# Antibody variants against a DUF7489 domain-containing protein

The target is a DUF7489 domain-containing protein from Actinomycetes.

Target sequence: MSDSWEGVVLRKSRGLLDGSNLYRRLTIRLADGTAVKVRVDRDVWNNVTVGDTVSKAPGRKPVIVD

Starting Fv, with VH and VL each numbered sequentially: VH: EVQLVQSGAEVKKPGESLKISCKGSGYTYTLQTIGWVRQMPGKGLEWMGIIYPHLGLTRYSPSFQGQVTISADKSITTAYLQWSSLKASDTAMYYCARTEVPPSGGIKQLWGQGTLVTVSS VL: DIVMTQTPLSSPVTLGQPASISCRSSQSLDKEGEGINLSWLQQRPGQPPRLLIYEVSKRFSGVPDRFSGSGAGTDFTLKISRVEAEDVGVYYCMQSQESPYTFGGGTKVEIK

In silico complex, binder last:
Amino acid sequence: MSDSWEGVVLRKSRGLLDGSNLYRRLTIRLADGTAVKVRVDRDVWNNVTVGDTVSKAPGRKPVIVD
Amino acid sequence: EVQLVQSGAEVKKPGESLKISCKGSGYTYTLQTIGWVRQMPGKGLEWMGIIYPHLGLTRYSPSFQGQVTISADKSITTAYLQWSSLKASDTAMYYCARTEVPPSGGIKQLWGQGTLVTVSS
Amino acid sequence: DIVMTQTPLSSPVTLGQPASISCRSSQSLDKEGEGINLSWLQQRPGQPPRLLIYEVSKRFSGVPDRFSGSGAGTDFTLKISRVEAEDVGVYYCMQSQESPYTFGGGTKVEIK
């Protein structure tokens, strides 16, 4: 996965790892048509909707694009 | 509706520069990429690289890094593939492909008709 | 780089009969069973490639349902249930799971 990308959210998922560990993932269709899964912070996960665009800049966490 | 039209065939000598184009028309989504694929005579397909016009990001296959330049104009309707100094081994058909991703999460993909580049003494 | 190996190199078939094309990757394309970025392209004689199948088994818009894709891990298959004259051409698998994206060597489908 590149350090920089932009894509459309296809699905949100979350689960538990090692009991108390909780992770939140988005399934993203990138601009080149490939599908990837990325881990995001609680704030992004809670506020994103399927069909939203999410962008990642180098050295930064993913953000929802207005 | 949407079409990709590539610039015409080129006959060049080694050492010459060349810039070929791939132009789309009609409706386009901002979330898109344009990729370039080489097909040497009688051979299969090779991925050369891709440009993400909205991000200003270009990625190259290692085999082509430093050998070609991929770019796009500010309107994101035209992409370019460019050589500063052609070699005979650059003789091939070059295709562009545009992938678009609408908010629905599907994909649209179109290919250009190809540009034949012939490099010979 | 992920090497993609296709078999057979050539597949002569009788009209109306099935064809099956295999593609093997040098390492697993499987990451948690989702988003396996394996595609199939068709190149008819004298024409540019076109997308047939993406994400292993999803047919691209306008592709007839006689084309189907399947597979996981390192082994992937394109099937044509009833070959028609318009299906003559070279078929390529492509992985876009990891950069650089790579193609198989191609399989020529022809009518015998």

Every structure and every effect on binding described here is computed rather than measured.

## Step 1: CDR-H2 and CDR-L1

VH Arg59 hydrogen-bonds to target Ser2 and the Ser4 backbone, while VL Asn37 touches target Thr34 and hydrogen-bonds to the Ala35 backbone. Is VH Arg59Ser with VL Asn37Trp a favourable change?

Prediction: No, it is strongly unfavourable, and no reliable binding pose emerges. Serine may be too short and tryptophan too bulky, but their effects cannot be separated.

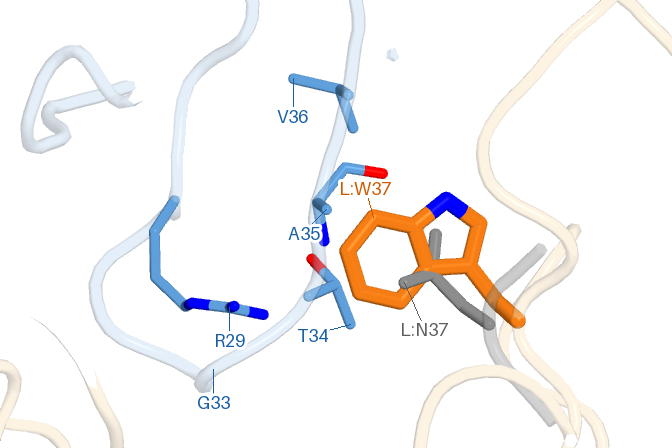
VL Asn37Trp is overlaid on the earlier pose near target Thr34 and Ala35, with the old side chain gray, the new one orange and target residues blue. Dashes in these pictures mark polar contacts in a single prediction; the text follows the consensus of the predictions, so the two can differ.

## Step 2: CDR-H1 and CDR-H2

VH Thr33 rests against target Ala31 and Asp32, hydrogen-bonding to the Ala31 backbone, and VH His54 grazes target Glu6. Is VH Thr33Ser with VH His54Asn worth synthesizing for tighter binding?

Prediction: Yes, likely worth it, and this variant becomes the reference, the design on which further mutations build. Serine keeps the hydrogen bond and Asp32 contact, while asparagine still only grazes Glu6. VH Tyr52 now meets target Asp32, suggesting a closer fit that either mutation could allow.

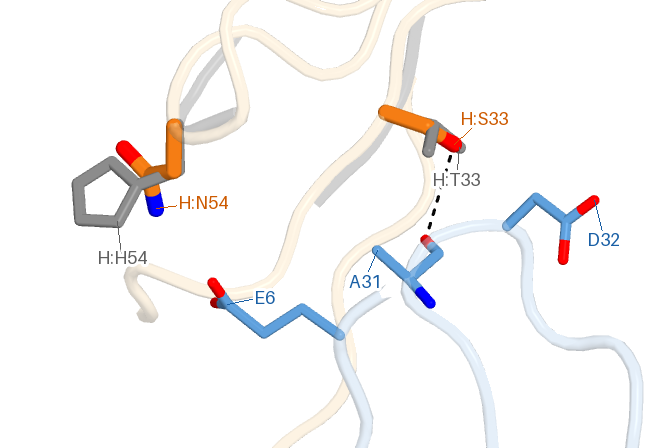
VH Thr33Ser and His54Asn appear with target Glu6, Ala31 and Asp32.

## Step 3: CDR-H1 and CDR-L1

VH Gln32 hardly reaches target Ala31, and VL Glu34 forms a salt bridge with target Arg11. Is the interaction likely to be reinforced by VH Gln32Ala with VL Glu34Gln?

Prediction: Yes, likely reinforced, and both mutations join the reference. Alanine remains marginal, while glutamine gives up the salt bridge and lies against target Lys37. The contacts do not clearly explain the gain.

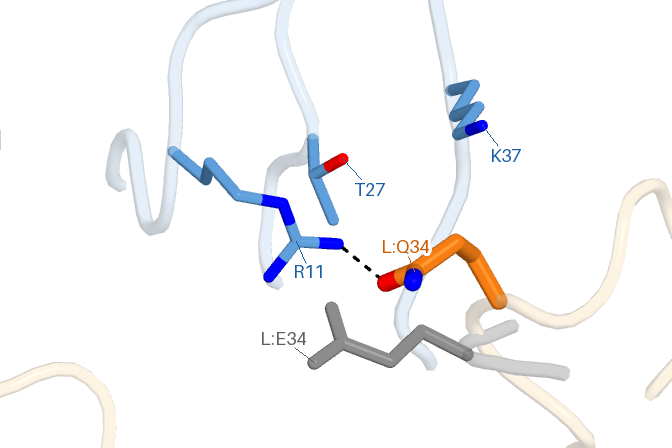
VL Glu34Gln is shown with target Arg11, Thr27 and Lys37.

## Step 4: CDR-L2 and CDR-L3

VL Glu55 forms a salt bridge with target Arg29, and VL Tyr101 touches and hydrogen-bonds to target Asp32. What would you anticipate from VL Glu55Met with VL Tyr101His?

Prediction: Essentially no change, so the reference stays. Methionine contacts target Ala35, and histidine just brushes Asp32. VL Lys58 no longer sits near target Arg29, and relief of that repulsion may offset the lost bonds.

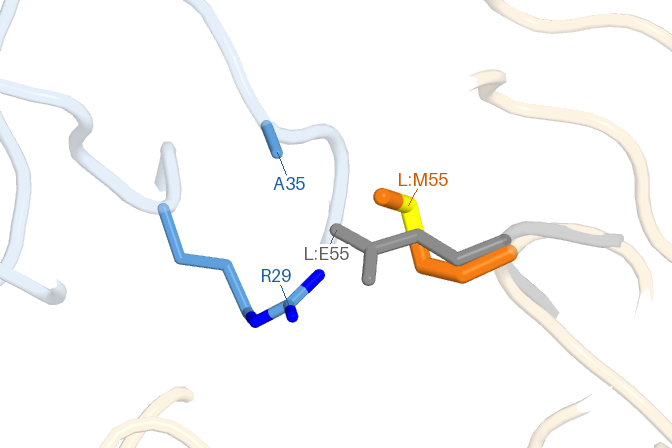
VL Glu55Met appears beside target Arg29 and Ala35.

## Step 5: CDR-H3 and CDR-L1

The VH Gly105 backbone hydrogen-bonds to target Arg29, and VL Gln34 leans on target Lys37. Would VH Gly105Tyr with VL Gln34Tyr hurt the binder's grip?

Prediction: Yes, it would weaken binding greatly. The variant cannot be placed with confidence. Either ring could crowd the interface, and replacing glycine could distort CDR-H3.

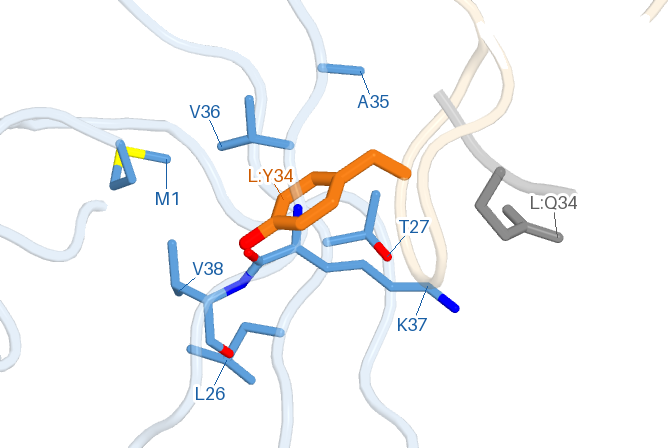
VL Gln34Tyr is overlaid on the earlier pose near target Thr27, Val36 and Lys37.

## Step 6: CDR-L1

VL Gly35 makes only faint contact with target Ala35. Does VL Gly35Pro disrupt association with the target?

Prediction: No, association is promoted, and the mutation enters the reference. Proline nestles against target Ala35 and Val36. Its ring probably adds nonpolar contact with this strand while stiffening the binder's loop.

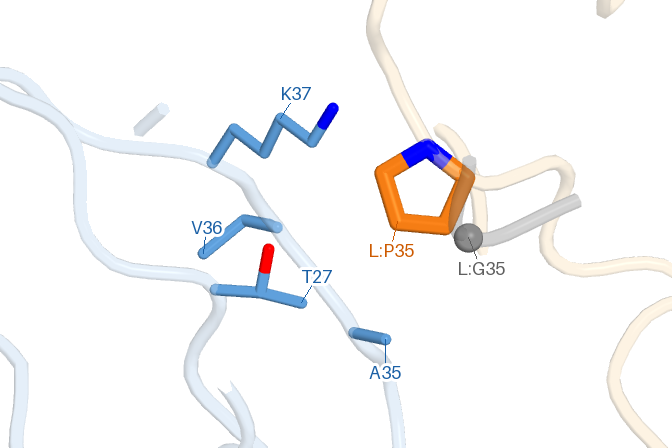
VL Gly35Pro is shown with target Ala35 and Val36.

## Step 7: CDR-L3

VL Tyr101 lies against target Asp32 and hydrogen-bonds to it. Is VL Tyr101Leu a favourable change?

Prediction: No, it is highly unfavourable, leaving no dependable pose. Leucine offers the carboxylate no polar partner, a plausible reason for the loss.

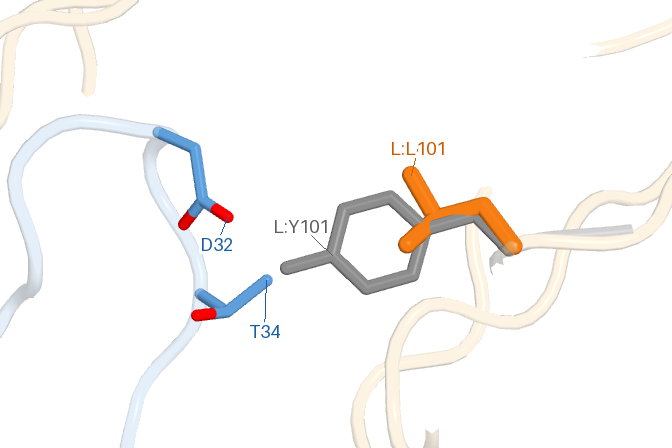
VL Tyr101Leu is overlaid on the earlier pose beside target Asp32 and Thr34.

## Step 8: CDR-H3 and CDR-L3

VH Gly106 skims target Arg29, while VL Tyr101 hydrogen-bonds to target Asp32. Is VH Gly106Glu with VL Tyr101Arg worth making for tighter binding?

Prediction: Probably not; binding looks unchanged, and the reference stands. Glutamate finds no lasting target contact. Arginine forms a salt bridge with Asp32 and hydrogen-bonds to its backbone, perhaps replacing what tyrosine supplies. VL Lys58 also loses its close approach to target Arg29.

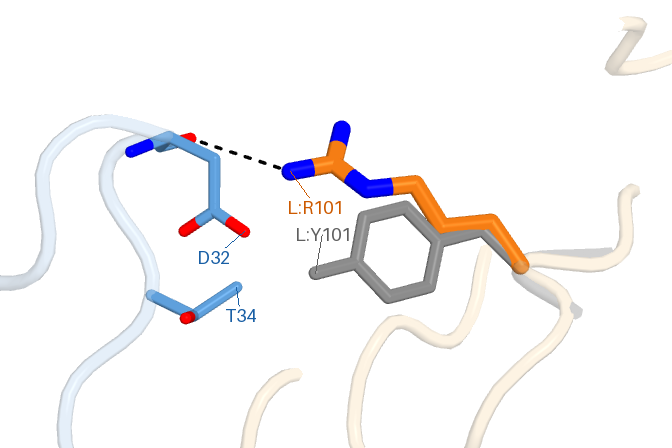
VL Tyr101Arg appears with target Asp32 and Thr34.

## Step 9: CDR-L1 and CDR-L3

VL Pro35 sits against target Ala35 and Val36, and VL Tyr101 engages target Asp32. Is the interaction likely to be reinforced by VL Pro35Gly with VL Tyr101Val?

Prediction: No, likely severely undermined, with no trustworthy pose. Both mutations may contribute, since glycine undoes the gain of step 6 and valine, like leucine, has no polar group for Asp32.

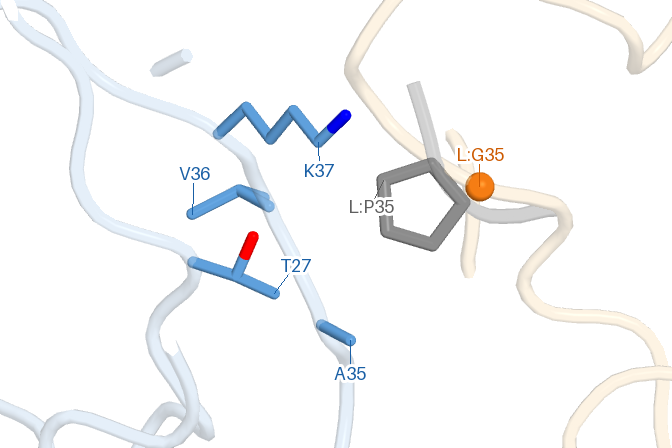
VL Pro35Gly is overlaid on the earlier pose near target Ala35 and Val36.

## Step 10: CDR-L3

The reference retains the hydrogen bond between VL Tyr101 and target Asp32. What would you anticipate from VL Tyr101Arg alone?

Prediction: Essentially no change, so tyrosine stays. Arginine again makes the salt bridge and backbone hydrogen bond with Asp32, apparently an even exchange. This suggests that VH Gly106Glu has little effect in step 8.

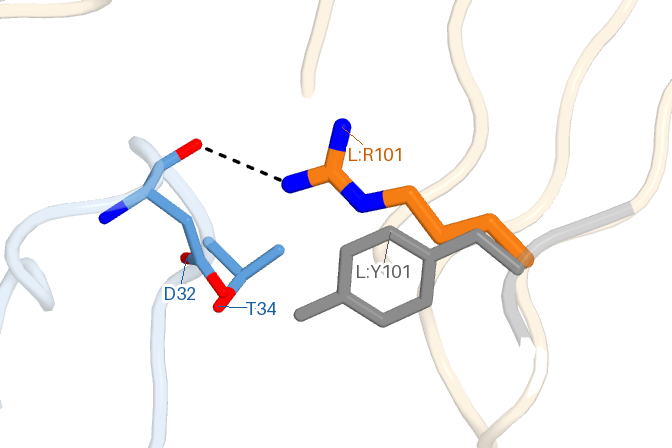
VL Tyr101Arg is shown beside target Asp32 and Thr34.

## Step 11: CDR-H1 and CDR-L2

VH Leu31 covers target Glu6, Gly7, Val8 and Ala31, while VL Glu55 pairs with target Arg29. Would VH Leu31Tyr with VL Glu55Tyr hurt the binder's grip?

Prediction: Yes, binding would be much weaker. VH Tyr31 keeps Glu6 but trades its other partners for target Thr53 and Val65. VL Tyr55 touches target Ala35 and hydrogen-bonds to Arg29 and the Gly33 backbone.

Nearby, backbone hydrogen bonds to target Arg29 and Lys37 shift to neighbouring binder residues, and VL Gln34 loses target Lys37. The larger rings may disturb the fit, though neither can be blamed alone.

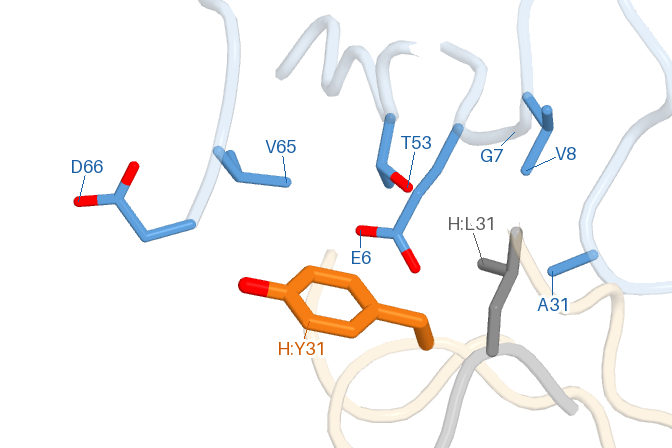
VH Leu31Tyr appears with target Glu6, Val8, Ala31, Thr53 and Val65.

## Step 12: CDR-H3

VH Ile107 presses against target Arg29 and Gly33. Does VH Ile107Arg disrupt association?

Prediction: Yes, association is badly disrupted, and the pose becomes uncertain. The likely cause is a positive charge replacing nonpolar contact beside the positive Arg29.

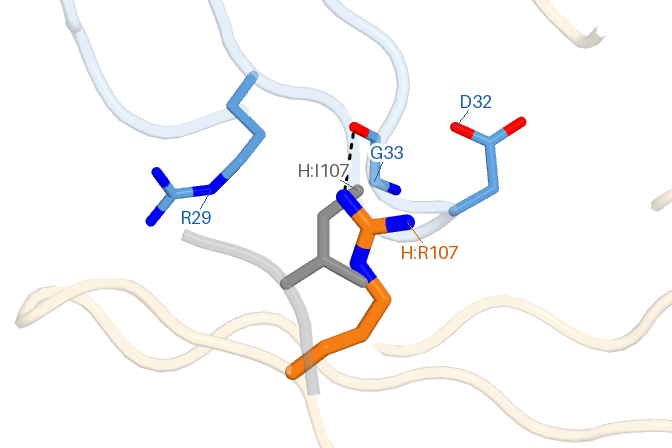
VH Ile107Arg is shown with target Arg29, Asp32 and Gly33.

## Step 13: CDR-H3

VH Gln109 has no persistent contact with the target. Is VH Gln109Asp a favourable change?

Prediction: No, it is very unfavourable, and no convincing complex emerges. Direct contacts do not explain this; the new charge might alter the shape of CDR-H3.

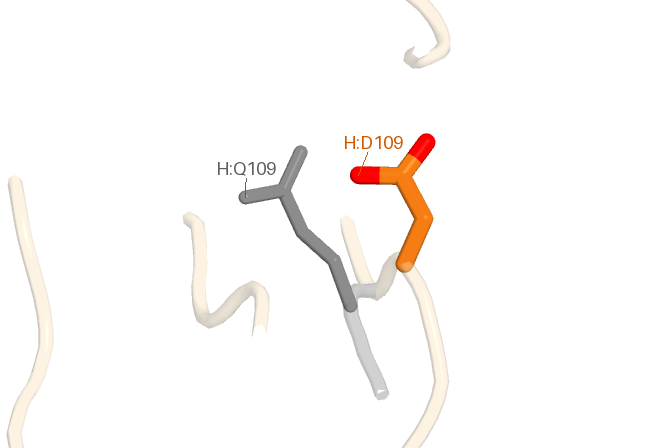
VH Gln109Asp is overlaid on the earlier pose, with no target residue close enough to draw.

## Step 14: CDR-H2 and CDR-L3

VH Tyr52 and VL Tyr101 both touch and hydrogen-bond to target Asp32, and the former also meets target Ala31. Is VH Tyr52Leu with VL Tyr101Gly worth synthesizing?

Prediction: No, it probably binds far worse, and its placement is unreliable. Removing both tyrosines likely deprives Asp32 of packing and polar partners, though each mutation's share is unknown.

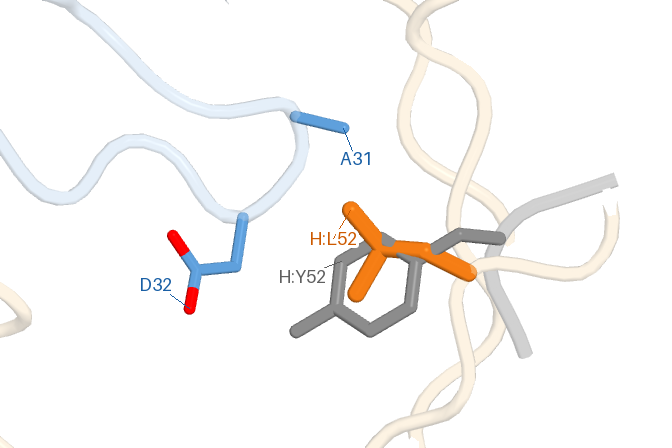
VH Tyr52Leu appears beside target Ala31 and Asp32.

## Step 15: CDR-L1 and CDR-L2

The VL Gly33 backbone hydrogen-bonds to target Lys37, and VL Glu55 forms its salt bridge with target Arg29. Is the interaction likely to be reinforced by VL Gly33Met with VL Glu55Ile?

Prediction: No, likely left as is, so the reference holds. Methionine keeps the backbone bond, and isoleucine only brushes target Arg29 and Ala35. VH Arg59 loses its hydrogen bond to target Ser2, but VL Lys58 is no longer close to target Arg29, which may compensate.

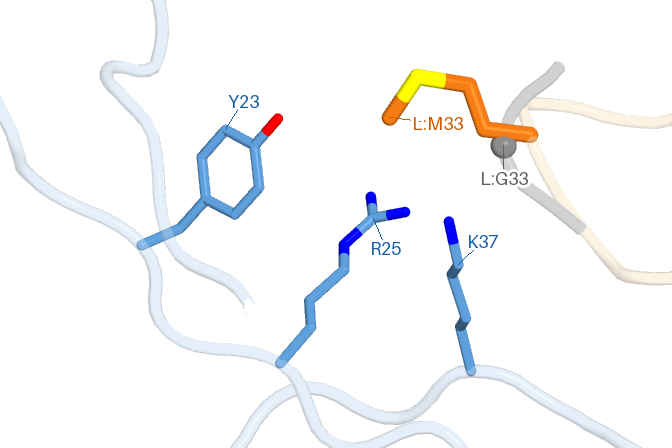
VL Gly33Met is shown with target Tyr23, Arg25 and Lys37.

## Which design ranks best?

The reference from step 6 is predicted to bind far better than the start. It carries VH Gln32Ala, Thr33Ser and His54Asn, with VL Glu34Gln and Gly35Pro. Only the proline's benefit is isolated by a single mutation.

Final sequence: VH: EVQLVQSGAEVKKPGESLKISCKGSGYTYTLASIGWVRQMPGKGLEWMGIIYPNLGLTRYSPSFQGQVTISADKSITTAYLQWSSLKASDTAMYYCARTEVPPSGGIKQLWGQGTLVTVSS VL: DIVMTQTPLSSPVTLGQPASISCRSSQSLDKEGQPINLSWLQQRPGQPPRLLIYEVSKRFSGVPDRFSGSGAGTDFTLKISRVEAEDVGVYYCMQSQESPYTFGGGTKVEIK

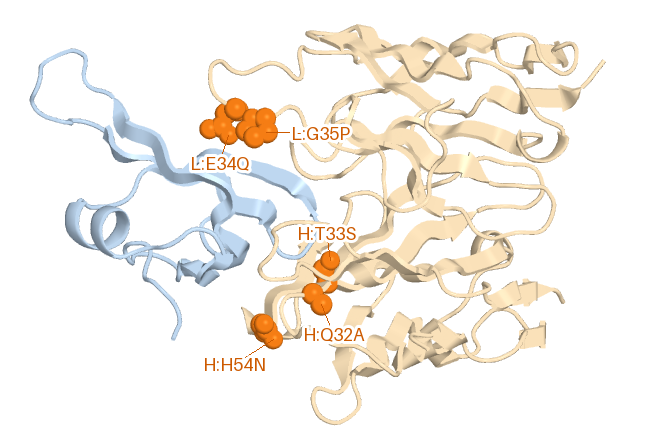
The final complex shows the target in pale blue and the binder in pale orange, with side chains that differ from the start as orange spheres.

## What does this target want from a binder?

The predictions favour surrounding the target's Ala31–Asp32 loop with close packing and hydrogen-bond donors, here VH Ser33, VH Tyr52 and VL Tyr101. At VL 101, arginine does about as well as tyrosine, and histidine is tolerated in a paired change. Leucine fares far worse, as do pairs containing valine or glycine.

Along the target's strands, the favoured design uses moderately sized nonpolar side chains: VH Leu31 over Glu6 to Val8, VH Val101 and Ile107 against Arg29, and VL Pro35 on Ala35 and Val36. VH Gly105, VL Gln34 and VL Asn37 add backbone-mediated hydrogen bonds. Salt bridges to target Arg11 and Arg29 appear dispensable, at least in paired changes.

The predictions argue against arginine at VH 107 and aspartate at VH 109. They also suggest caution with bulky new aromatics, since every pair introducing one is expected to bind far worse.